Side-chain swaps in a minibinder against a putative ABC transporter subunit

The target was a putative ABC transport system ATP-binding protein from Microbacteriaceae.

Target sequence: MFQQFFLNPNASVLENVVLPLKIAGVGARERKARGIAVLAQLELDDKARNKAIDLSGGQKQRVVIARALVNNPKVIFADEPTGNLDSATGRLVEDMLFTLNKEHGITLVIVTHDTELAARCDRQMFIRDGREVRSLDNQGAAA

Starting binder sequence: GGRGYIFALKPPPDKPDEEGLDILIKAFSALEKLFKDDEELLSVIRALRASTISSAKDPKEKKRAEELSERAAKEDLSDFQFEFISRV

The two are predicted to dock like this:
Amino acid sequence: MFQQFFLNPNASVLENVVLPLKIAGVGARERKARGIAVLAQLELDDKARNKAIDLSGGQKQRVVIARALVNNPKVIFADEPTGNLDSATGRLVEDMLFTLNKEHGITLVIVTHDTELAARCDRQMFIRDGREVRSLDNQGAAA
Amino acid sequence: GGRGYIFALKPPPDKPDEEGLDILIKAFSALEKLFKDDEELLSVIRALRASTISSAKDPKEKKRAEELSERAAKEDLSDFQFEFISRV
């Protein structure tokens, strides 16, 4: 099932991650186990009891990724997934996404203005004003 | 707005090309239904789906992808599992 929702800043990390399972009626013991497992994949299981508001931006982004993973998706559609992160933190989150692609067989569809991130993928389509264009390398296109 | 964007596609490296094609077609069809009220994004999603079908390696696979796309447009895709994430 497809779902989009924000982090609840006053709920724990684990509560945020397992929300899709709770909605689907998965029992508390199973959803905790699955939530901890996906958090461990994102190296964030030690923060499971923390409130989401207390996390760094990079940690919050990893919680969002973990929540998406908990339903075992075939595709992750990622809209500027590191757009609010510094370059070093953004790279770590990017590396985690590409690990999911390689090791868990997840197709990534990434929307970004970052040409270096886009170049890590297999195909790129450049879009301006709702249309495909040949390139965005004109200075006005890069914003 | 007027700012350009890049849609970057990364199918899993260890799956057959046709499986990756099918997954993308279904994903874009489901997104089209979700974003029916956003004409700019809808136009991009349709272009992505068309580009994906055109990337098929031979005419038989392209025809199969076209048939899948037609069926997916009519199908209830509520059980197709994809997730949306955005910057926090």
């Amino acid at each position: 099932m497809f779902q989009q929702f924000f982090l609840n800043p006053n709920a724990s990390v684990l509560e945020n991650v397992v929300l899709p399972l709770k909605i689907a009626g998965v029992g508390a013991r199973e959803r905790k186990a699955r939530g901890i497992a996906v958090l461990a994949q994102l190296e964030l299981d030690d923060k499971a009891r923390n409130k989401a508001i207390d996390l760094s931006g990079g940690q919050k982004q990893r919680v969002v990724i973990a929540r998406a993973l908990v339903n075992n998706p075939k595709v992750i559609f990622a809209d500027e997934p590191t757009g609010n992160l510094d370059s070093a933190t953004g790279r770590l989150v990017e590396d985690m996404l590409f690990t999911l692609n390689k090791e868990h067989g997840i197709t990534l569809v990434i929307v970004t203005h970052d040409t270096e991130l886009a170049a890590r993928c297999d195909r790129q389509m450049f879009i301006r004003d709702g249309r495909e264009v040949r390139s965005l390398d004109n200075q006005g296109a890069a914003a | 707005g007027g700012r350009g964007y890049i849609f970057a596609l990364k199918p899993p490296p260890d799956k057959p090309d046709e499986e990756g094609l099918d997954i993308l077609i279904k994903a874009f069809s489901a997104l089209e239904k979700l974003f029916k009220d956003d004409e700019e994004l809808l136009s991009v999603i349709r272009a992505l789906r068309a580009s994906t079908i055109s990337s098929a390696k031979d005419p038989k696979e392209k025809k199969r992808a076209e048939e899948l796309s037609e069926r997916a447009a009519k199908e209830d895709l509520s059980d197709f599992q994809f997730e949306f994430i955005s910057r926090v």

All structures and binding effects described here were computed, and none was measured.

The first variant, G1R with K10W, was expected to weaken binding greatly. Binder K10, in the first strand, had formed a salt bridge with target D122 and a backbone hydrogen bond with L108, while lying against F98, N101 and C121. Tryptophan, bulky and uncharged, kept only a backbone hydrogen bond to target N101. The new arginine found no steady partner, so the loss probably arose at position 10.

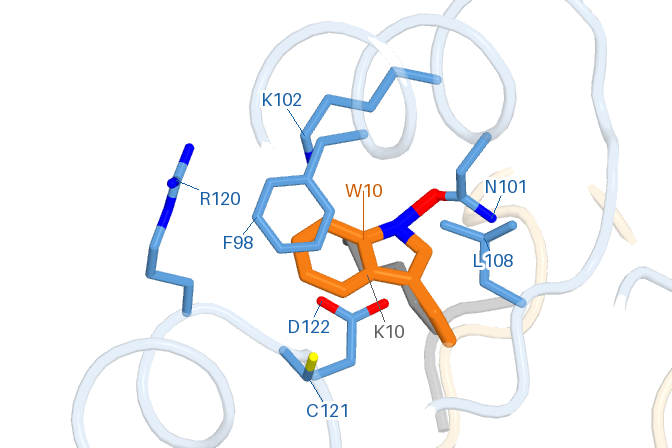
K10W near target F98, N101 and D122, with the old side chain gray, the new one orange and target residues blue. Here and below, any dashes link polar atoms that lie close in one sampled model; the discussion ignores those that don't recur across predictions.

The predicted binding call for L48K with F84L was a large loss. In the binder's second helix, K48 still touched target M125 and gained a salt bridge with E132. In its second strand, leucine kept the phenylalanine's contact with target F77 but exchanged target F2 and Q4 for F5. A charge beside hydrophobic methionine may have cost more than the salt bridge repaid, though the swaps were not tested separately.

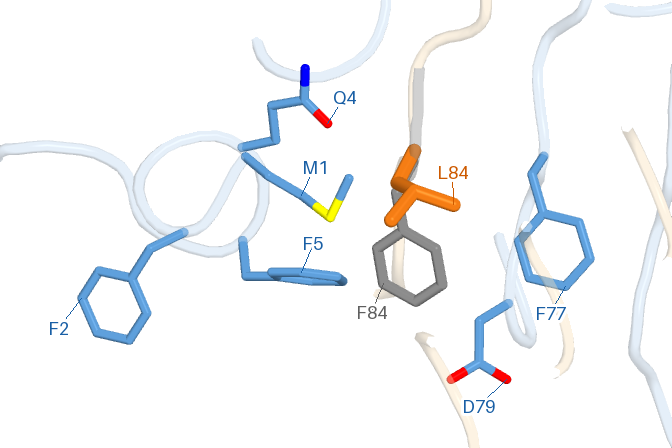
F84L with target F2, Q4, F5 and F77.

With L31F and S51L, the parent sequence, meaning the best design so far, was predicted to remain the better binder. Position 31, in the binder's first helix, met target F77 with either side chain. Leucine at 51, in the second helix, still touched target M125 but lacked the hydroxyl that had hydrogen-bonded to R123, a plausible cost.

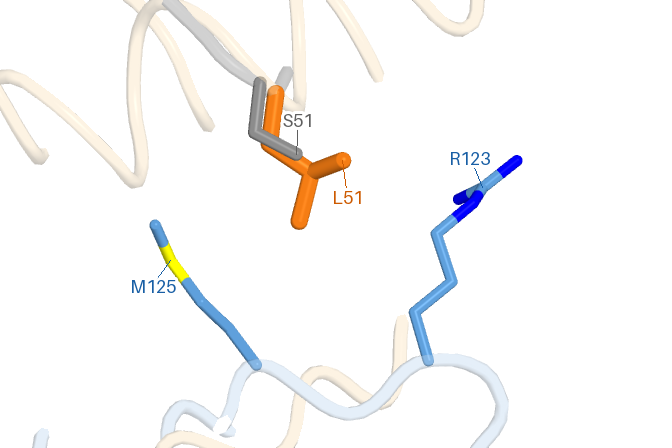
S51L beside target R123 and M125.

Computationally, the binder carrying D79W and R87S bound far less favorably than the parent sequence. Binder loop position 79 made no steady target contact in either form. Near the binder's C-terminus, R87 had paired its backbone with target D79 and rested against E80, G83 and N84. The short serine touched only N84, to which it hydrogen-bonded. Either swap could have been responsible.

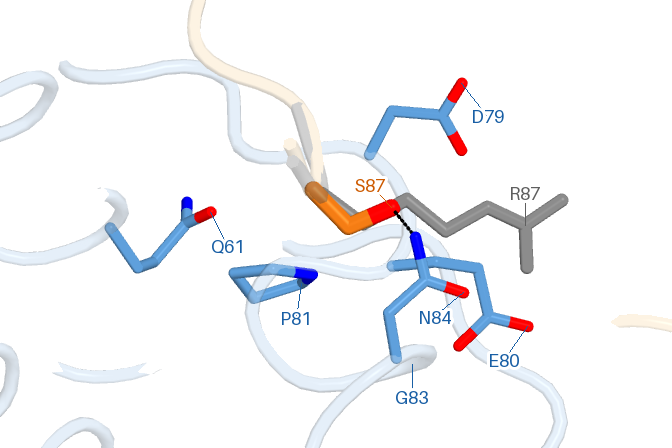
R87S with target D79, E80, G83 and N84.

Y5F with E40D was expected to weaken binding. In the binder's first strand, phenylalanine preserved the tyrosine's contact with target V111 and its backbone bond with I127, and added side-chain contact with I127. Shortening helix residue E40 removed only a marginal approach to target D129 and G130. These small changes did not clearly explain the result.

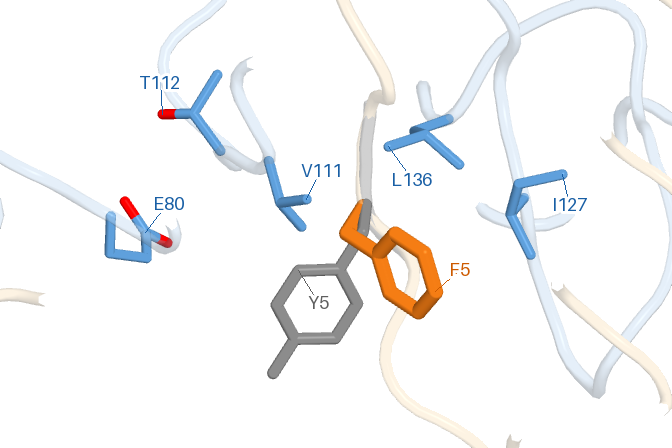
Y5F near target V111 and I127.

The computed call for G2S with A27S was a loss. At binder loop position 2, a backbone hydrogen bond to target R128 gave way to a serine hydrogen bond to D129. In the first helix, A27 had nestled against target V75, which serine scarcely reached. A hydroxyl may have suited that nonpolar spot poorly.

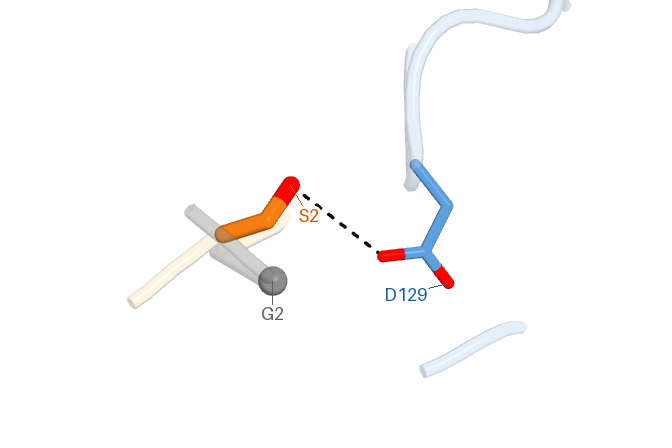
G2S beside target D129.

With F84I and R87P, the parent sequence was predicted to be outperformed. Isoleucine retained contact with target F2 and F77, and its branching near the backbone favors strands, a possible advantage over the earlier leucine. Proline, having no backbone NH, gave up the bond with target D79 and rested on E80. Elsewhere, binder F7 gained contact with target M1 and M125. Both swaps entered the parent sequence.

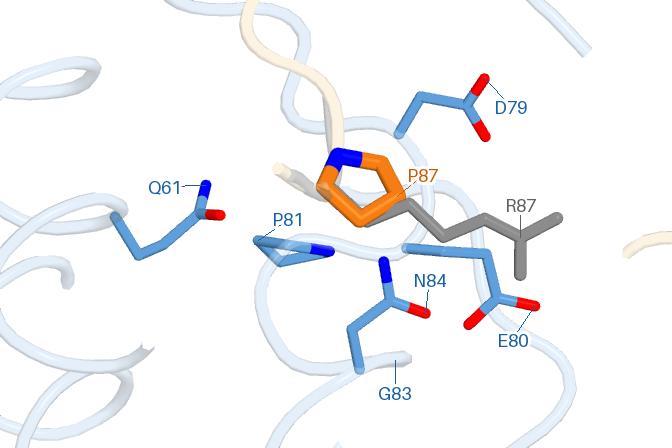
R87P with target D79, E80 and N84.

Computationally, the binder carrying F7M and E83Q bound much less favorably than the parent sequence. Methionine, in the first strand, kept target V111 and the backbone bond with M125, but traded side-chain contacts with M1, M125 and I127 for F77. In the second strand, Q83 reproduced the glutamate's contacts with target A68, P73, V75 and F77. Methionine's flexibility or the lost charge might have mattered, but the contacts did not settle which.

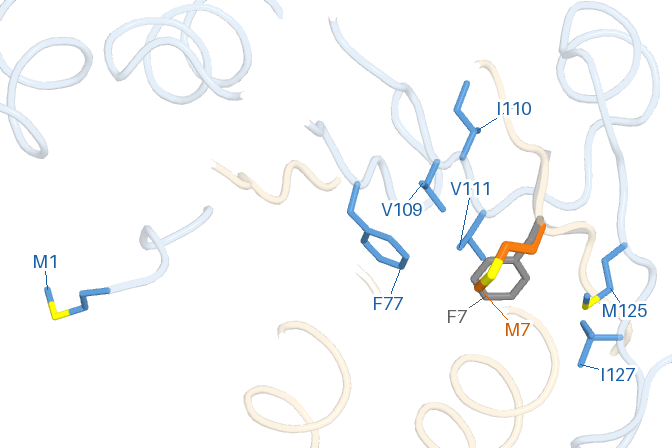
F7M among target M1, F77, V111, M125 and I127.

P11T with P87R was expected to leave binding about as it was. In the loop after the binder's first strand, threonine hydrogen-bonded to target D122, replacing a backbone bond to N101. Arginine at 87 recovered the backbone bond with target D79 and the contact with N84. Unless the swaps offset each other, position 87 accepted either residue, hinting that I84 underlay the earlier gain. The parent sequence was retained.

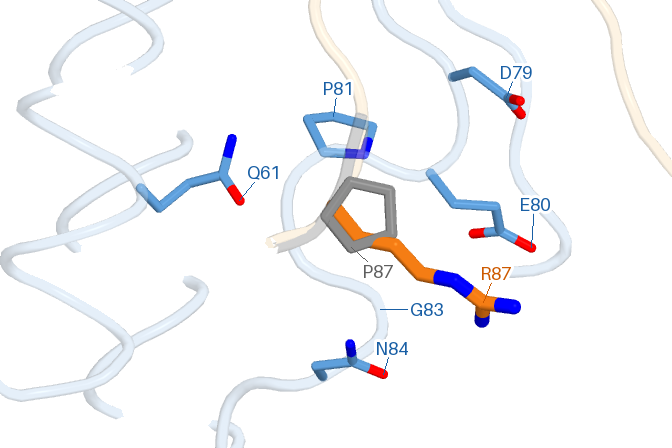
P87R near target D79, E80 and N84.

The predicted call for L9Y with L24P was a large loss. Tyrosine kept the binder strand's backbone bonds with target D122 and R123, but left hydrophobic V109 and M125 and reached T107. Binder L24 had lain against that threonine, whereas proline made no steady contact. Proline also interrupts helical hydrogen bonding, so it may have disturbed the first helix.

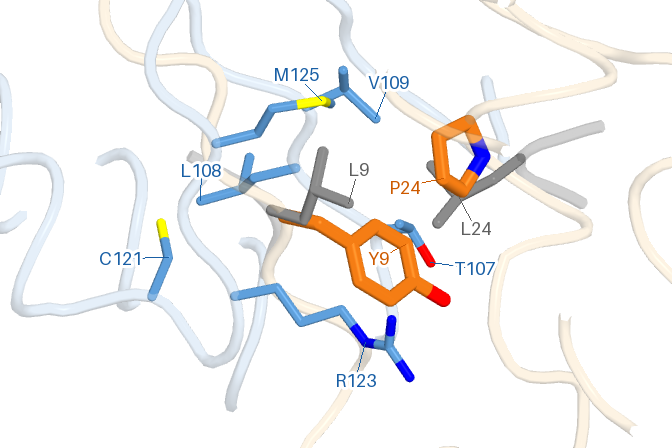
L9Y and L24P with target T107, V109, R123 and M125.

With Y5F and L9V, the model had the parent sequence outperformed. Phenylalanine kept target M1 and V111 and added H113. Valine shed the leucine's side-chain contacts with target V109, R123 and M125 but preserved the backbone bonds, and binder T52 gained a hydrogen bond to R123. Since Y5F had earlier accompanied a loss, compact, strand-favoring valine was the likelier contributor. Both swaps were carried forward.

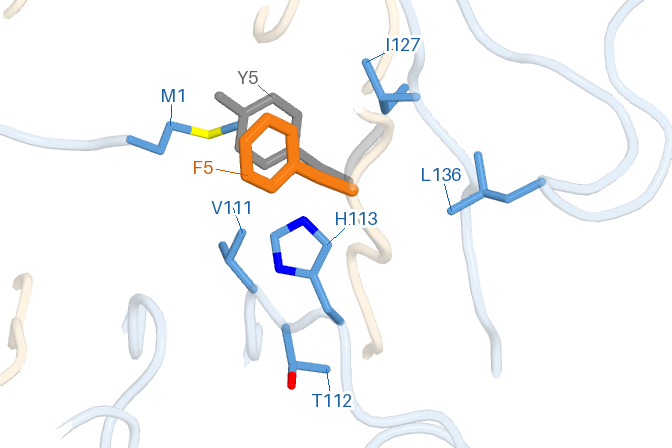
Y5F with target M1, V111 and H113.

Computationally, the binder carrying V9R and K10L bound far less favorably than the parent sequence. Arginine put a positive charge close to target R123, which lost its hydrogen bond with binder T52. Leucine still lay against target F98 and C121 but could not form the salt bridge with D122. Repulsion and lost attraction probably both counted, and the latter echoed K10W.

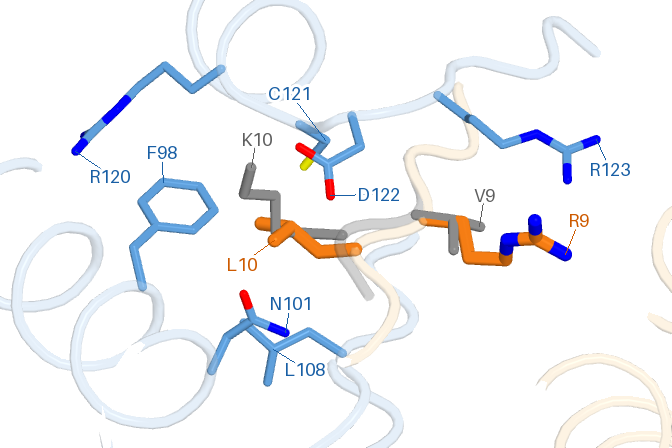
V9R and K10L near target F98, D122 and R123.

F5Y with I23E was expected to leave binding essentially unchanged. Tyrosine kept target M1, V111 and the backbone bond with I127, but lost H113. In the binder's first helix, I23 had only grazed target V75 and T107, and glutamate lay against K74 instead. The result suggested that either aromatic ring served at position 5. Neither swap was kept.

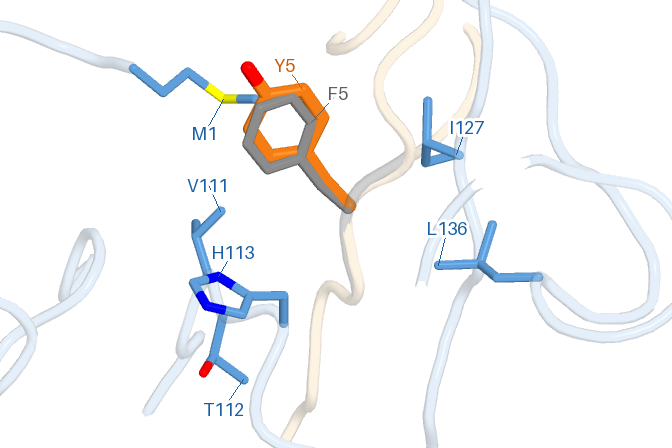
F5Y beside target M1, V111 and H113.

The computed call for P12Q with F82N was a large loss. In the binder loop, glutamine kept the proline's contacts with target G105, I106 and T107 and added hydrogen bonds. In the second strand, asparagine still touched target V75 and F77. The contacts alone did not explain the loss, but a polar amide probably covered that hydrophobic pair poorly, and removing proline may have loosened the loop.

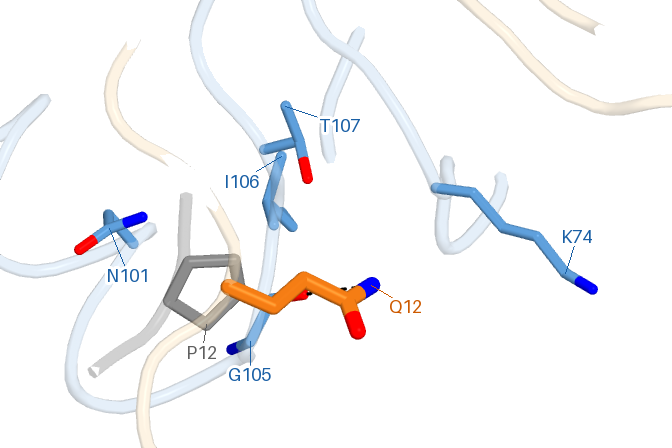
P12Q with target G105, I106 and T107.

With A47K and V88T, the parent sequence was predicted to remain much the better binder. In the second helix, alanine had touched target R131, while lysine lay on M125, again bringing charge to that methionine. At the binder's C-terminus, threonine kept target K60, Q61 and V64 but lost a backbone hydrogen bond to N84. Both swaps put polar groups near hydrophobic side chains, a possible cause.

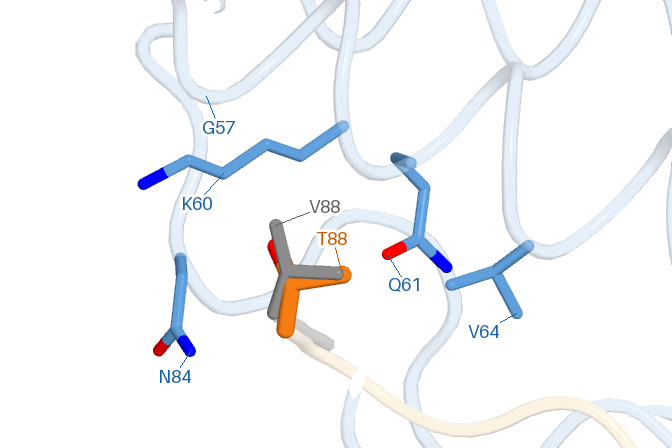
V88T among target K60, Q61, V64 and N84.

Computationally, the binder carrying I6K and V9I bound comparably to the parent sequence, which was retained. In the first strand, lysine kept the backbone bond with target T112 and contact with A118 and F126, but lost side-chain contacts with T112, T115 and Q124. Isoleucine, branched like valine, preserved its backbone bonds and reached target M125. Both may have been tolerated, or a gain may have masked a loss.

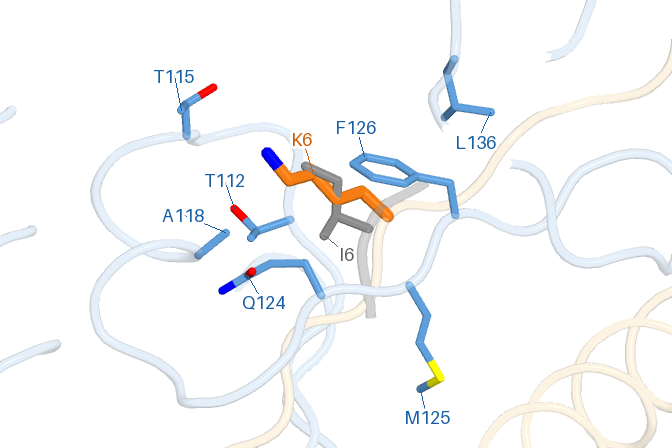
I6K near target T112, T115, A118 and F126.

F7V with F35Y was expected to improve binding. Valine kept the backbone bond and side-chain contact with target M125 while giving up M1, V111 and I127. Tyrosine, in the first helix, lost the phenylalanine's contact with target F2. Meanwhile, binder F5 reached target I127 and binder F28 reached V109. Unlike methionine, a short, branched residue may have steadied the strand and made room for its neighbors, though neither swap was isolated. Both were kept.

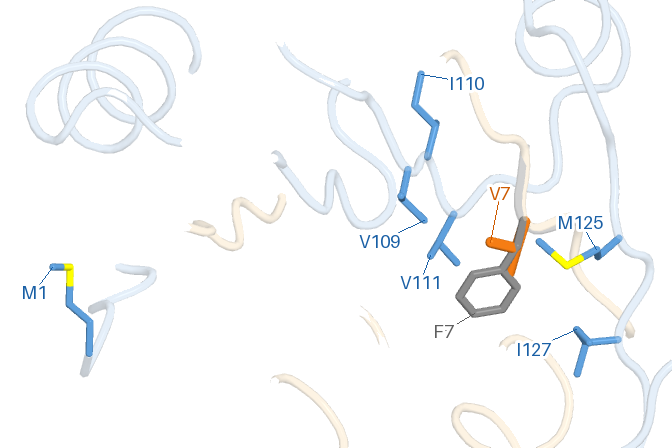
F7V with target M1, V111, M125 and I127.

The best design carried Y5F, F7V, L9V, F35Y, F84I and R87P. It had a confidently modelled interface and was predicted to bind far better than the starting binder.

Final binder sequence: GGRGFIVAVKPPPDKPDEEGLDILIKAFSALEKLYKDDEELLSVIRALRASTISSAKDPKEKKRAEELSERAAKEDLSDFQFEIISPV

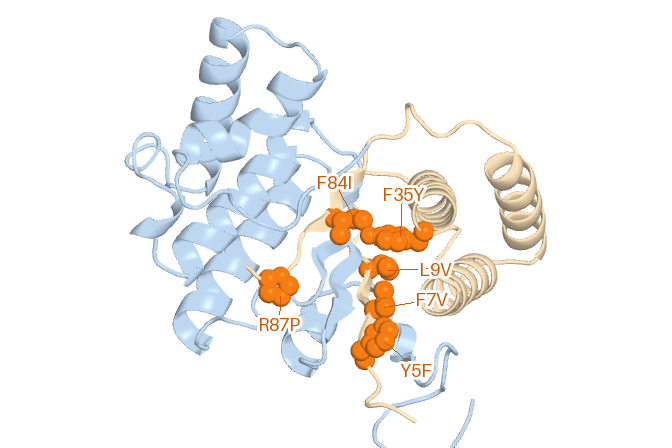
The final complex, with the target pale blue, the binder pale orange and side chains that differ from the start as orange spheres.

Overall, the predictions favored a binder that paired two strands with the target's backbone. Binder residues 5 to 10 ran between target L108 to T112 and D122 to I127, while residues 81 to 85 followed target K74 to D79. The favored side chains were an aromatic ring at binder position 5, compact branched residues at 7, 9 and 84, and lysine at 10 to meet target D122. The best design also kept nonpolar residues at 24, 27, 48, 82 and 88, against target T107, V75, M125, F77 and V64 respectively, along with serine at 51. Position 87 appeared to accept proline or arginine.

Because swaps came in pairs, the features to avoid were inferred. The predictions disfavored replacing binder K10 with an uncharged residue, placing large side chains at 9, adding positive charge near target R123 or M125, putting proline at helix position 24, and setting polar groups against target V75 and F77. Extra hydrogen bonds or salt bridges did not by themselves ensure better predicted binding.